The target was the bacterial protein MoeD: MIEIEVKLFATLVKYRPKESDAFKLPDKTTIAGLLSKLNIPEEETKLIFVNGKKQPMTHEVQHGDRVGIFPPVGGG

The starting binder was this nanobody: QVQLQESGGGLVQAGGSLRLSCAASGNIDSFAFMGWYRQAPGKEREFVAGIFERSPIYADSVKGRFTISRDNAKNTVYLQMNSLKPEDTAVYYCAADLWKTDGSYWGQGTQVTVSS

The predicted pose of the binder on its target:
């Protein structure tokens, strides 16, 4: 199990889990797997940052990562 | 605890410019995000612009007209608003998110009014 921090912005705040500052995941979880675990449809996201760097859906998150997820720009 | 104070709002003619400031107070070690949302009468609050860690992010409706910047030493973020249009009229709210904390901190808002 790994533990990450997740910040969801704008329209995505409705998907915020309990304990988003200490969100637990299996080892080797990708960003796509994270979105699935959060019940966020991929089409509702546009920018996903890990430790301040934009990353693709295939990127594996690591223990202690800081993840920010933003919807398409015009979503309010 | 974090307190946010906006300033720089006001009345301006279409085509004009304003610069908003948002200063964070308190002992703040790690921001995840600082930026602005806005809310026009009868509409939902919408994202305008912000900085996620070091990356600026803009809504499509303001790209090329608004510029966000941050002074890390002052924990202050600035929104330079150029080429203002009547549809930019709204209350602008500063928002901040901290790592290690759930939820967002919000300022009280500053009115921006753009007349034709």
């Amino acid at each position: 199990m790994i533990e990450i921090e997740v910040k969801l912005f704008a329209t995505l705040v409705k998907y915020r889990p309990k304990e988003s500052d200490a969100f637990k995941l299996p080892d080797k979880t990708t960003i796509a797997g994270l979105l699935s675990k959060l019940n966020i449809p991929e089409e509702e996201t546009k920018l996903i940052f890990v430790n301040g760097k934009k990353q693709p859906m295939t990127h594996e998150v690591q223990h202690g990562d800081r993840v920010g997820i933003f919807p398409p720009v015009g979503g309010g | 605890q974090v307190q946010l104070q906006e300033s720089g709002g006001g009345l301006v003619q279409a085509g004009g410019s304003l610069r908003l400031s948002c200063a964070a107070s308190g002992n703040i070690d790690s921001f995840a995000f600082m930026g602005w949302y806005r809310q026009a009468p009868g509409k939902e609050r919408e994202f305008v612009a912000g900085i996620f860690e070091r990356s600026p992010i803009y809504a499509d409706s303001v790209k090329g007209r608004f510029t966000i910047s941050r002074d890390n030493a002052k924990n202050t973020v600035y929104l330079q608003m150029n080429s203002l249009k009547p549809e930019d009229t709204a209350v602008y709210y500063c928002a901040a998110d901290l790592w290690k904390t759930d939820g967002s901190y919000w300022g009280q808002g500053t009115q921006v009014t753009v007349s034709s």

Let's begin with the site, numbering each chain sequentially rather than by an antibody scheme. MoeD offered a largely hydrophobic patch of strand residues, Phe9, Leu47, Phe49 and Phe70, with charged Glu5, Lys7 and Arg66 alongside. The binder's CDR1 and CDR2 loops covered the patch, while CDR3 hydrogen-bonded through its backbone to the target's Glu5 and Lys7. All the structures were predicted, and every binding change came from a computer model's assessment of them rather than from experiment.

## Mutant 1: D97V and L98Y

Benchmarked against the starting design, the D97V/L98Y mutant ranked far lower for predicted binding. In CDR3, Asp97 had rested against the target's Lys7 and Phe9, and Leu98 had made a backbone hydrogen bond to Lys7. The mutant could not be placed reliably. Removing a charge and adding a ring may have disturbed the loop.

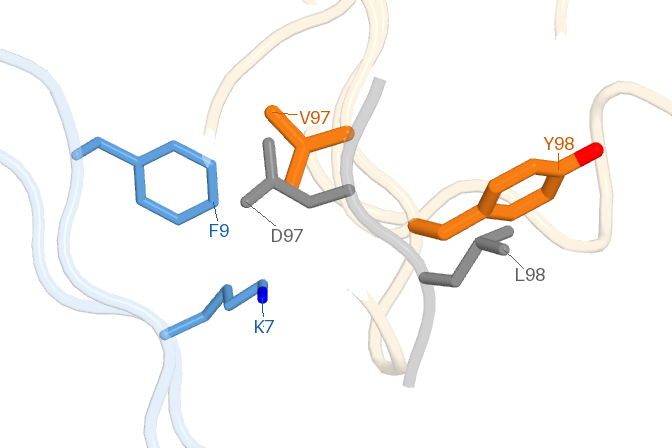
D97V and L98Y near the target's Lys7 and Phe9, with old side chains gray, new ones orange and target residues blue. In every panel, a dashed line is a polar contact in that particular model; only those that persist from model to model count as bonds in the text.

## Mutant 2: L98G and G103A

Binding-wise, the L98G/G103A mutant was predicted to be severely impaired, and its position on MoeD was uncertain. The binder's Gly103 had only grazed the target's Lys7 and Arg16. Glycine at 98 could still offer a backbone hydrogen bond, but its flexibility may have loosened CDR3.

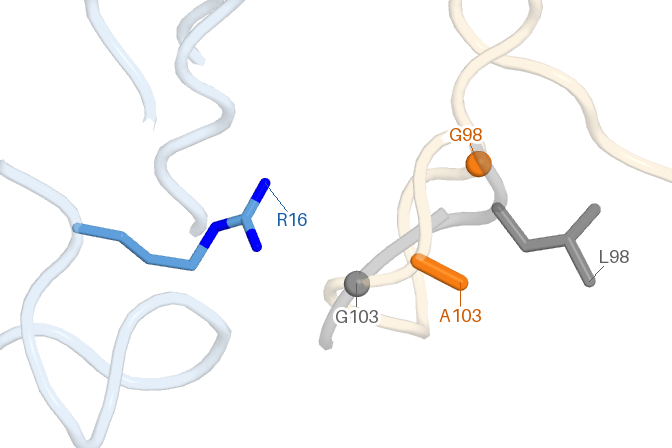
L98G and G103A with the target's Arg16.

## Mutant 3: Y58K and G103Q

Once Y58K and G103Q were introduced, the nanobody was predicted to bind neither more tightly nor more weakly. Lys58 in CDR2 brushed the target's Val73, as tyrosine had, and Gln103 found no lasting partner. The binder's Ser61 newly touched the target's Gly75. We kept the starting design, but the tolerance of glutamine at 103 suggested that L98G had been the previous mutant's bigger problem.

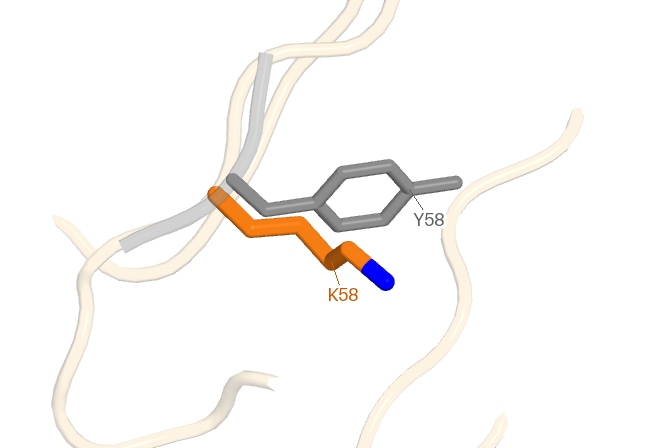
Y58K, with no target residue near enough to be drawn.

## Mutant 4: K100R and D102T

With K100R and D102T, the computed verdict for binding was improvement, and both were carried into a new running best. In CDR3, Arg100 kept the backbone hydrogen bond to the target's Glu5 but lost lysine's salt bridge to it. Asp102 had hydrogen-bonded to the target's Ser20 while sitting near the negative Asp21. Neutral Thr102 instead lay against Asp21 and made a backbone hydrogen bond to the target's Arg16. The binder's Ile57 also reached the target's Leu47. Relief of charge repulsion is a plausible explanation, though neither mutation was tried alone.

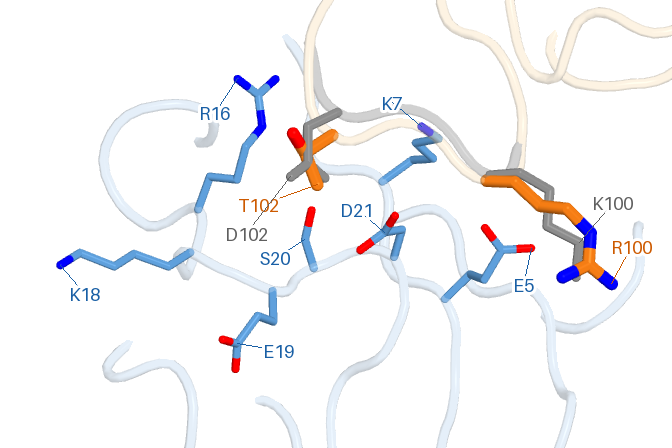
K100R and D102T among the target's Glu5, Lys7, Arg16, Ser20 and Asp21.

## Mutant 5: F33R and R100N

When F33R and R100N were introduced into the running best, predicted binding declined sharply. No dependable complex emerged. Phe33 in CDR1 had nestled against the target's Phe9 and Phe70, where a charge would probably be costly to bury. The binder's Arg100 had bonded through its backbone, making asparagine the less obvious suspect.

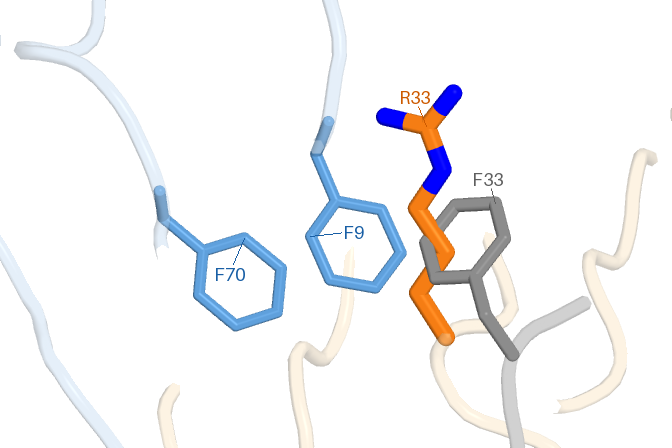
F33R beside the target's Phe9 and Phe70.

## Mutant 6: F52Y and T101Q

Benchmarked against the running best, the F52Y/T101Q mutant ranked higher for predicted binding and took its place. Tyr52 in CDR2 retained phenylalanine's contacts with the target's Phe9, Phe49, Gly68 and Phe70, and added a hydrogen bond to the Gly68 backbone. Gln101 in CDR3 preserved threonine's backbone bond to the target's Lys7, while the binder's Glu53 lost its salt bridge to the target's Arg66. Tyrosine's hydroxyl seemed to find a partner without sacrificing packing, but glutamine may have helped too.

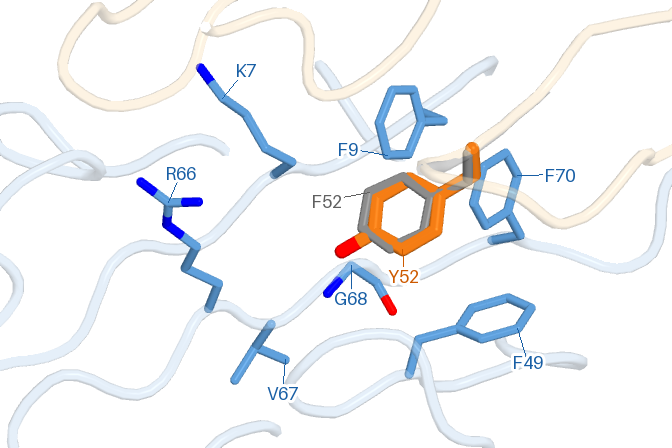
F52Y with the target's Phe9, Phe49, Gly68 and Phe70.

## Mutant 7: I57W and R100Y

Binding-wise, the I57W/R100Y mutant was expected to be badly impaired, and the model settled on no clear arrangement. Ile57 in CDR2 had fitted against the target's Phe49 and Phe70, where tryptophan may have been too bulky. Replacing the binder's Arg100 removed a positive charge near the target's Arg66, but any benefit was hidden.

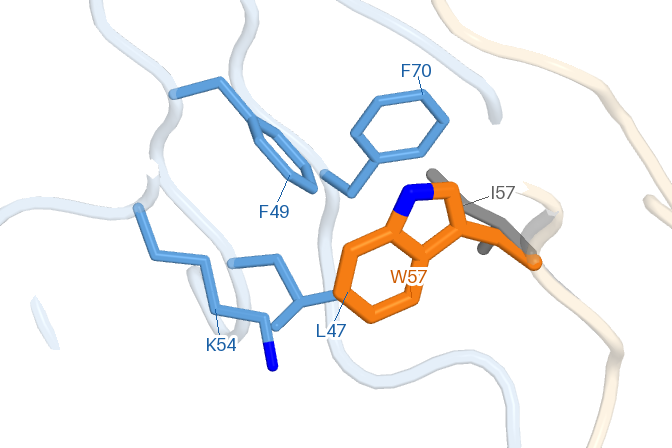
I57W, with the mutant laid onto the earlier design's pose, near the target's Leu47, Phe49, Lys54 and Phe70.

## Mutant 8: I57E and L98N

Once I57E and L98N were introduced, the nanobody became a far weaker binder by prediction, with no trustworthy placement. Glutamate would have brought a charge to the target's Phe49 and Phe70. Asparagine replaced the leucine whose backbone held the target's Lys7. Either could have been responsible.

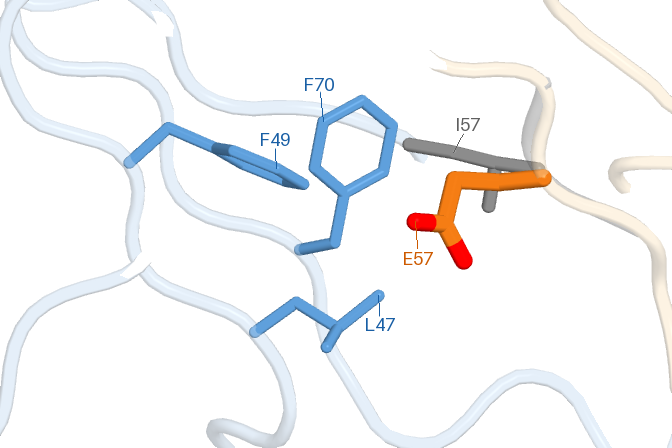
I57E, with the mutant laid onto the earlier design's pose, beside the target's Leu47, Phe49 and Phe70.

## Mutant 9: I57F

With I57F alone, the computed verdict was severe impairment. The binder's Phe57 kept isoleucine's contacts with the target's Phe49 and Phe70 and also reached Leu47 and Gly75. But look at its neighbors: the binder's Ser55 left Phe49, and its Asp60 lost a backbone hydrogen bond to the target's Val73. The ring apparently made room for itself at their expense.

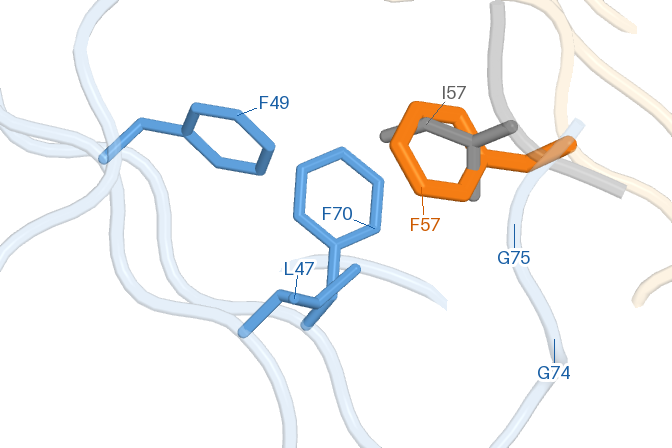
I57F among the target's Leu47, Phe49, Phe70, Gly74 and Gly75.

## Mutant 10: A59G and S104R

When A59G and S104R entered the running best, modelled binding fell steeply, and the complex became uncertain. Ala59 in CDR2 had only skimmed the target's Val73, and Ser104 in CDR3 its Arg16. Such faint contacts do not explain the loss, though a looser CDR2 or repulsion between arginines might.

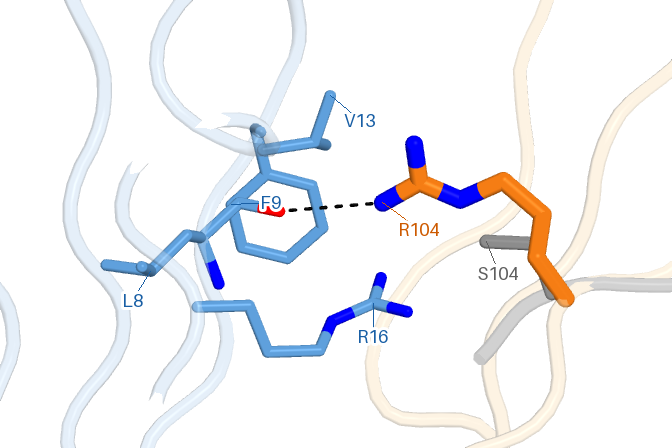
S104R near the target's Leu8, Phe9, Val13 and Arg16.

## Mutant 11: D97P

Benchmarked against the running best, the D97P mutant ranked lower for predicted binding. The nanobody sat differently, with Pro97 against the target's Phe9 and Phe70, where aspartate had met Lys7 and Phe9. Proline restricts the backbone and may have redirected CDR3.

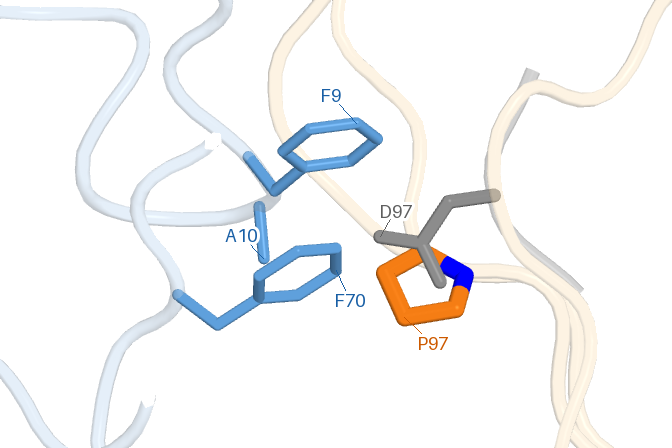
D97P, with the old binder laid onto the new pose, near the target's Phe9, Ala10 and Phe70.

## Mutant 12: D97F

Binding-wise, the D97F mutant was predicted to be greatly impaired. A ring beside the target's Phe9 might sound attractive, yet no convincing complex formed in the model. Valine, proline and phenylalanine all lacked aspartate's polarity and charge, which may have supported CDR3 or complemented the target's Lys7.

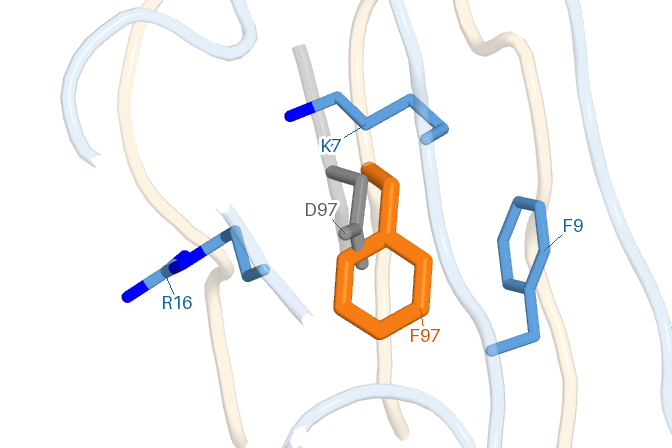
D97F with the target's Lys7, Phe9 and Arg16.

## Mutant 13: F33K and Y52S

Once F33K and Y52S were introduced, the nanobody was expected to be a much weaker binder, and its docking was unresolved. Both rings had covered the target's Phe9 and Phe70. Lysine brought charge to that oily surface, and serine was probably too short to replace tyrosine's packing or its bond to the target's Gly68.

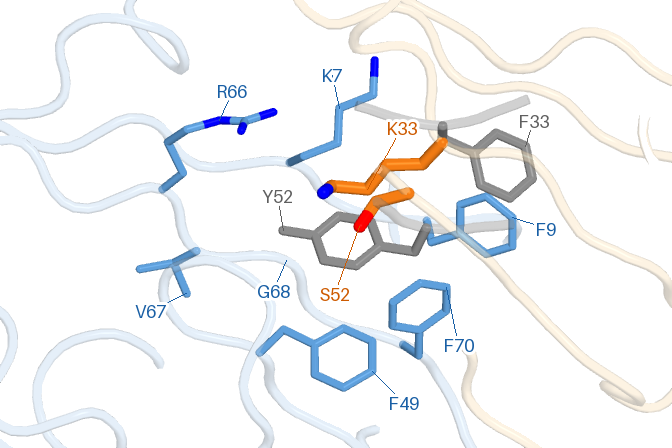
F33K and Y52S facing the target's Phe9, Phe49, Gly68 and Phe70.

## Mutant 14: Y52F and I57M

With Y52F and I57M, the predicted verdict was a large impairment. The binder's Phe52 kept its packing but lost the hydrogen bond to the target's Gly68. Met57 held the target's Phe70 but traded Phe49 for Val73. The binder's Phe33 slipped off Phe70, and its Asp60 lost the target's Val73 and Gly74, although its Glu53 regained the salt bridge to Arg66. Since phenylalanine at 52 had served in earlier designs, methionine probably contributed to the damage.

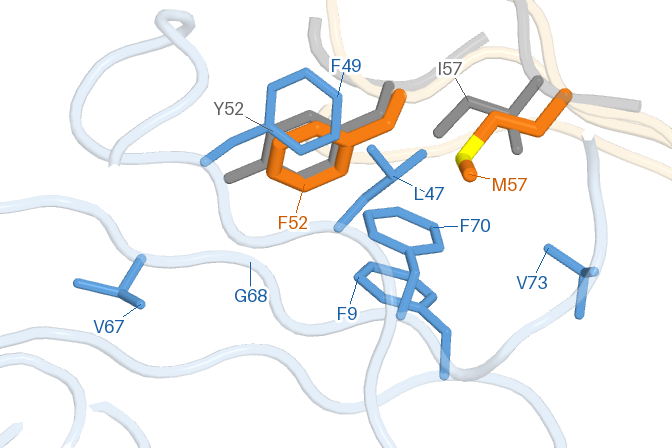
Y52F and I57M with the target's Phe9, Phe49, Gly68, Phe70 and Val73.

## Mutant 15: W99H

When W99H was introduced into the running best, predicted binding improved, and the mutation was kept. Trp99 in CDR3 had leaned against the target's Glu5, Lys7 and Arg66. Histidine gave up Lys7, stayed against the others and hydrogen-bonded to Glu5. The binder's Glu53 recovered its salt bridge to Arg66, and its Thr102 bonded to the target's Ser20. This mutation came alone, so the credit was its own: a smaller, more polar ring seemed to suit these charged surroundings.

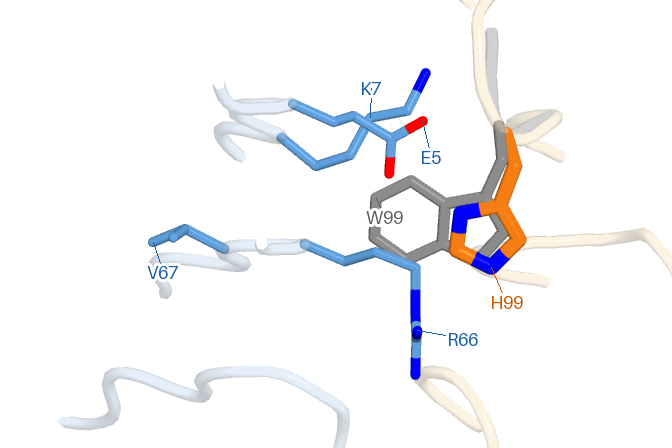
W99H beside the target's Glu5, Lys7 and Arg66.

## Mutant 16: F33V and S104T

Benchmarked against the running best, the F33V/S104T mutant ranked far lower for predicted binding. The binder's Val33 touched the target's Phe9 but no longer Phe70. Its Thr104 gained a hydrogen bond to the target's Arg16, and its Asp97 gained a salt bridge there and contact with Lys7. Those polar additions apparently could not replace an aromatic ring on the hydrophobic patch.

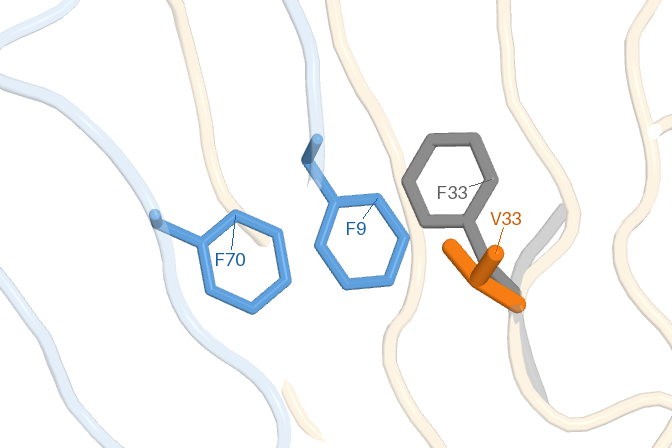
F33V with the target's Phe9 and Phe70.

## Mutant 17: E53F and L98A

Binding-wise, the E53F/L98A mutant was computed to be heavily impaired, with no reliable binding geometry. Glu53 in CDR2 had hydrogen-bonded to the backbone of the target's Gly52 and paired with Arg66, roles a phenyl ring cannot fill. Alanine also removed most of the leucine side chain in CDR3, so the blame could not be assigned.

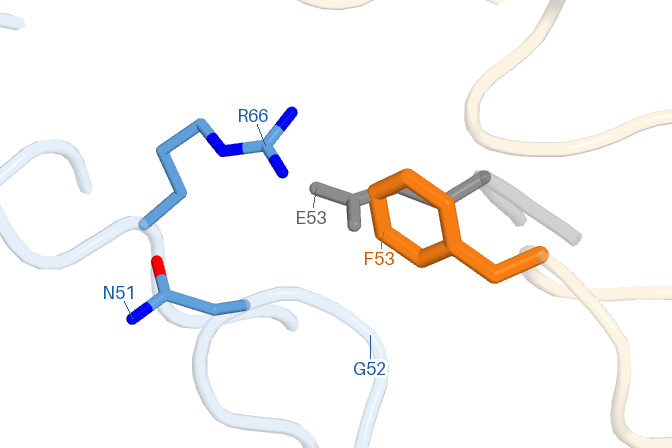
E53F near the target's Asn51, Gly52 and Arg66.

## What MoeD asks of a binder

The overall best was mutant 15, carrying F52Y, W99H, K100R, T101Q and D102T. Its interface was modelled with confidence, and its predicted binding was far better than at the start.

Here is its sequence: QVQLQESGGGLVQAGGSLRLSCAASGNIDSFAFMGWYRQAPGKEREFVAGIYERSPIYADSVKGRFTISRDNAKNTVYLQMNSLKPEDTAVYYCAADLHRQTGSYWGQGTQVTVSS

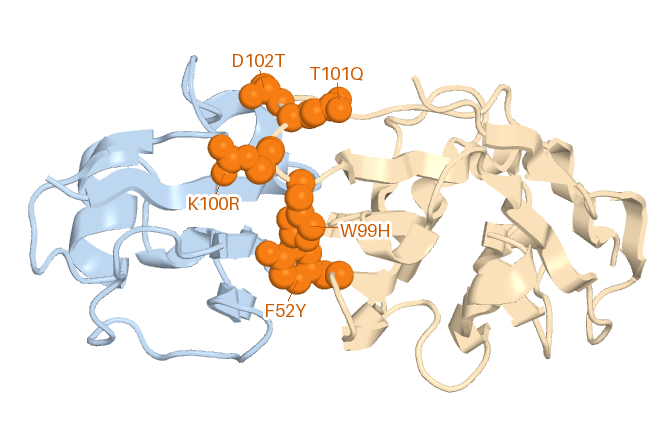
The whole final complex, with MoeD pale blue, the binder pale orange and side chains that differ from the start as orange spheres.

On the target's hydrophobic patch, the predictions favored a close fit: phenylalanine at binder position 33, tyrosine at 52 with its hydroxyl reaching the target's Gly68 backbone, and compact, branched isoleucine at 57. Mutants that put charge here, shrank the rings or enlarged position 57 all fared badly.

Along the charged edge, they favored the binder's Glu53 opposite Arg66, a small polar ring at 99 beside Glu5, and neutral threonine at 102 near Asp21. Backbone hydrogen bonds from binder positions 98, 100 and 101 held the target's Lys7 and Glu5, and the predictions supported keeping Asp97 and Leu98 in that loop, though leucine was only ever changed alongside another residue. Above all, they argued against nonpolar replacements at 97, and against added bulk that gains contacts by displacing its neighbors.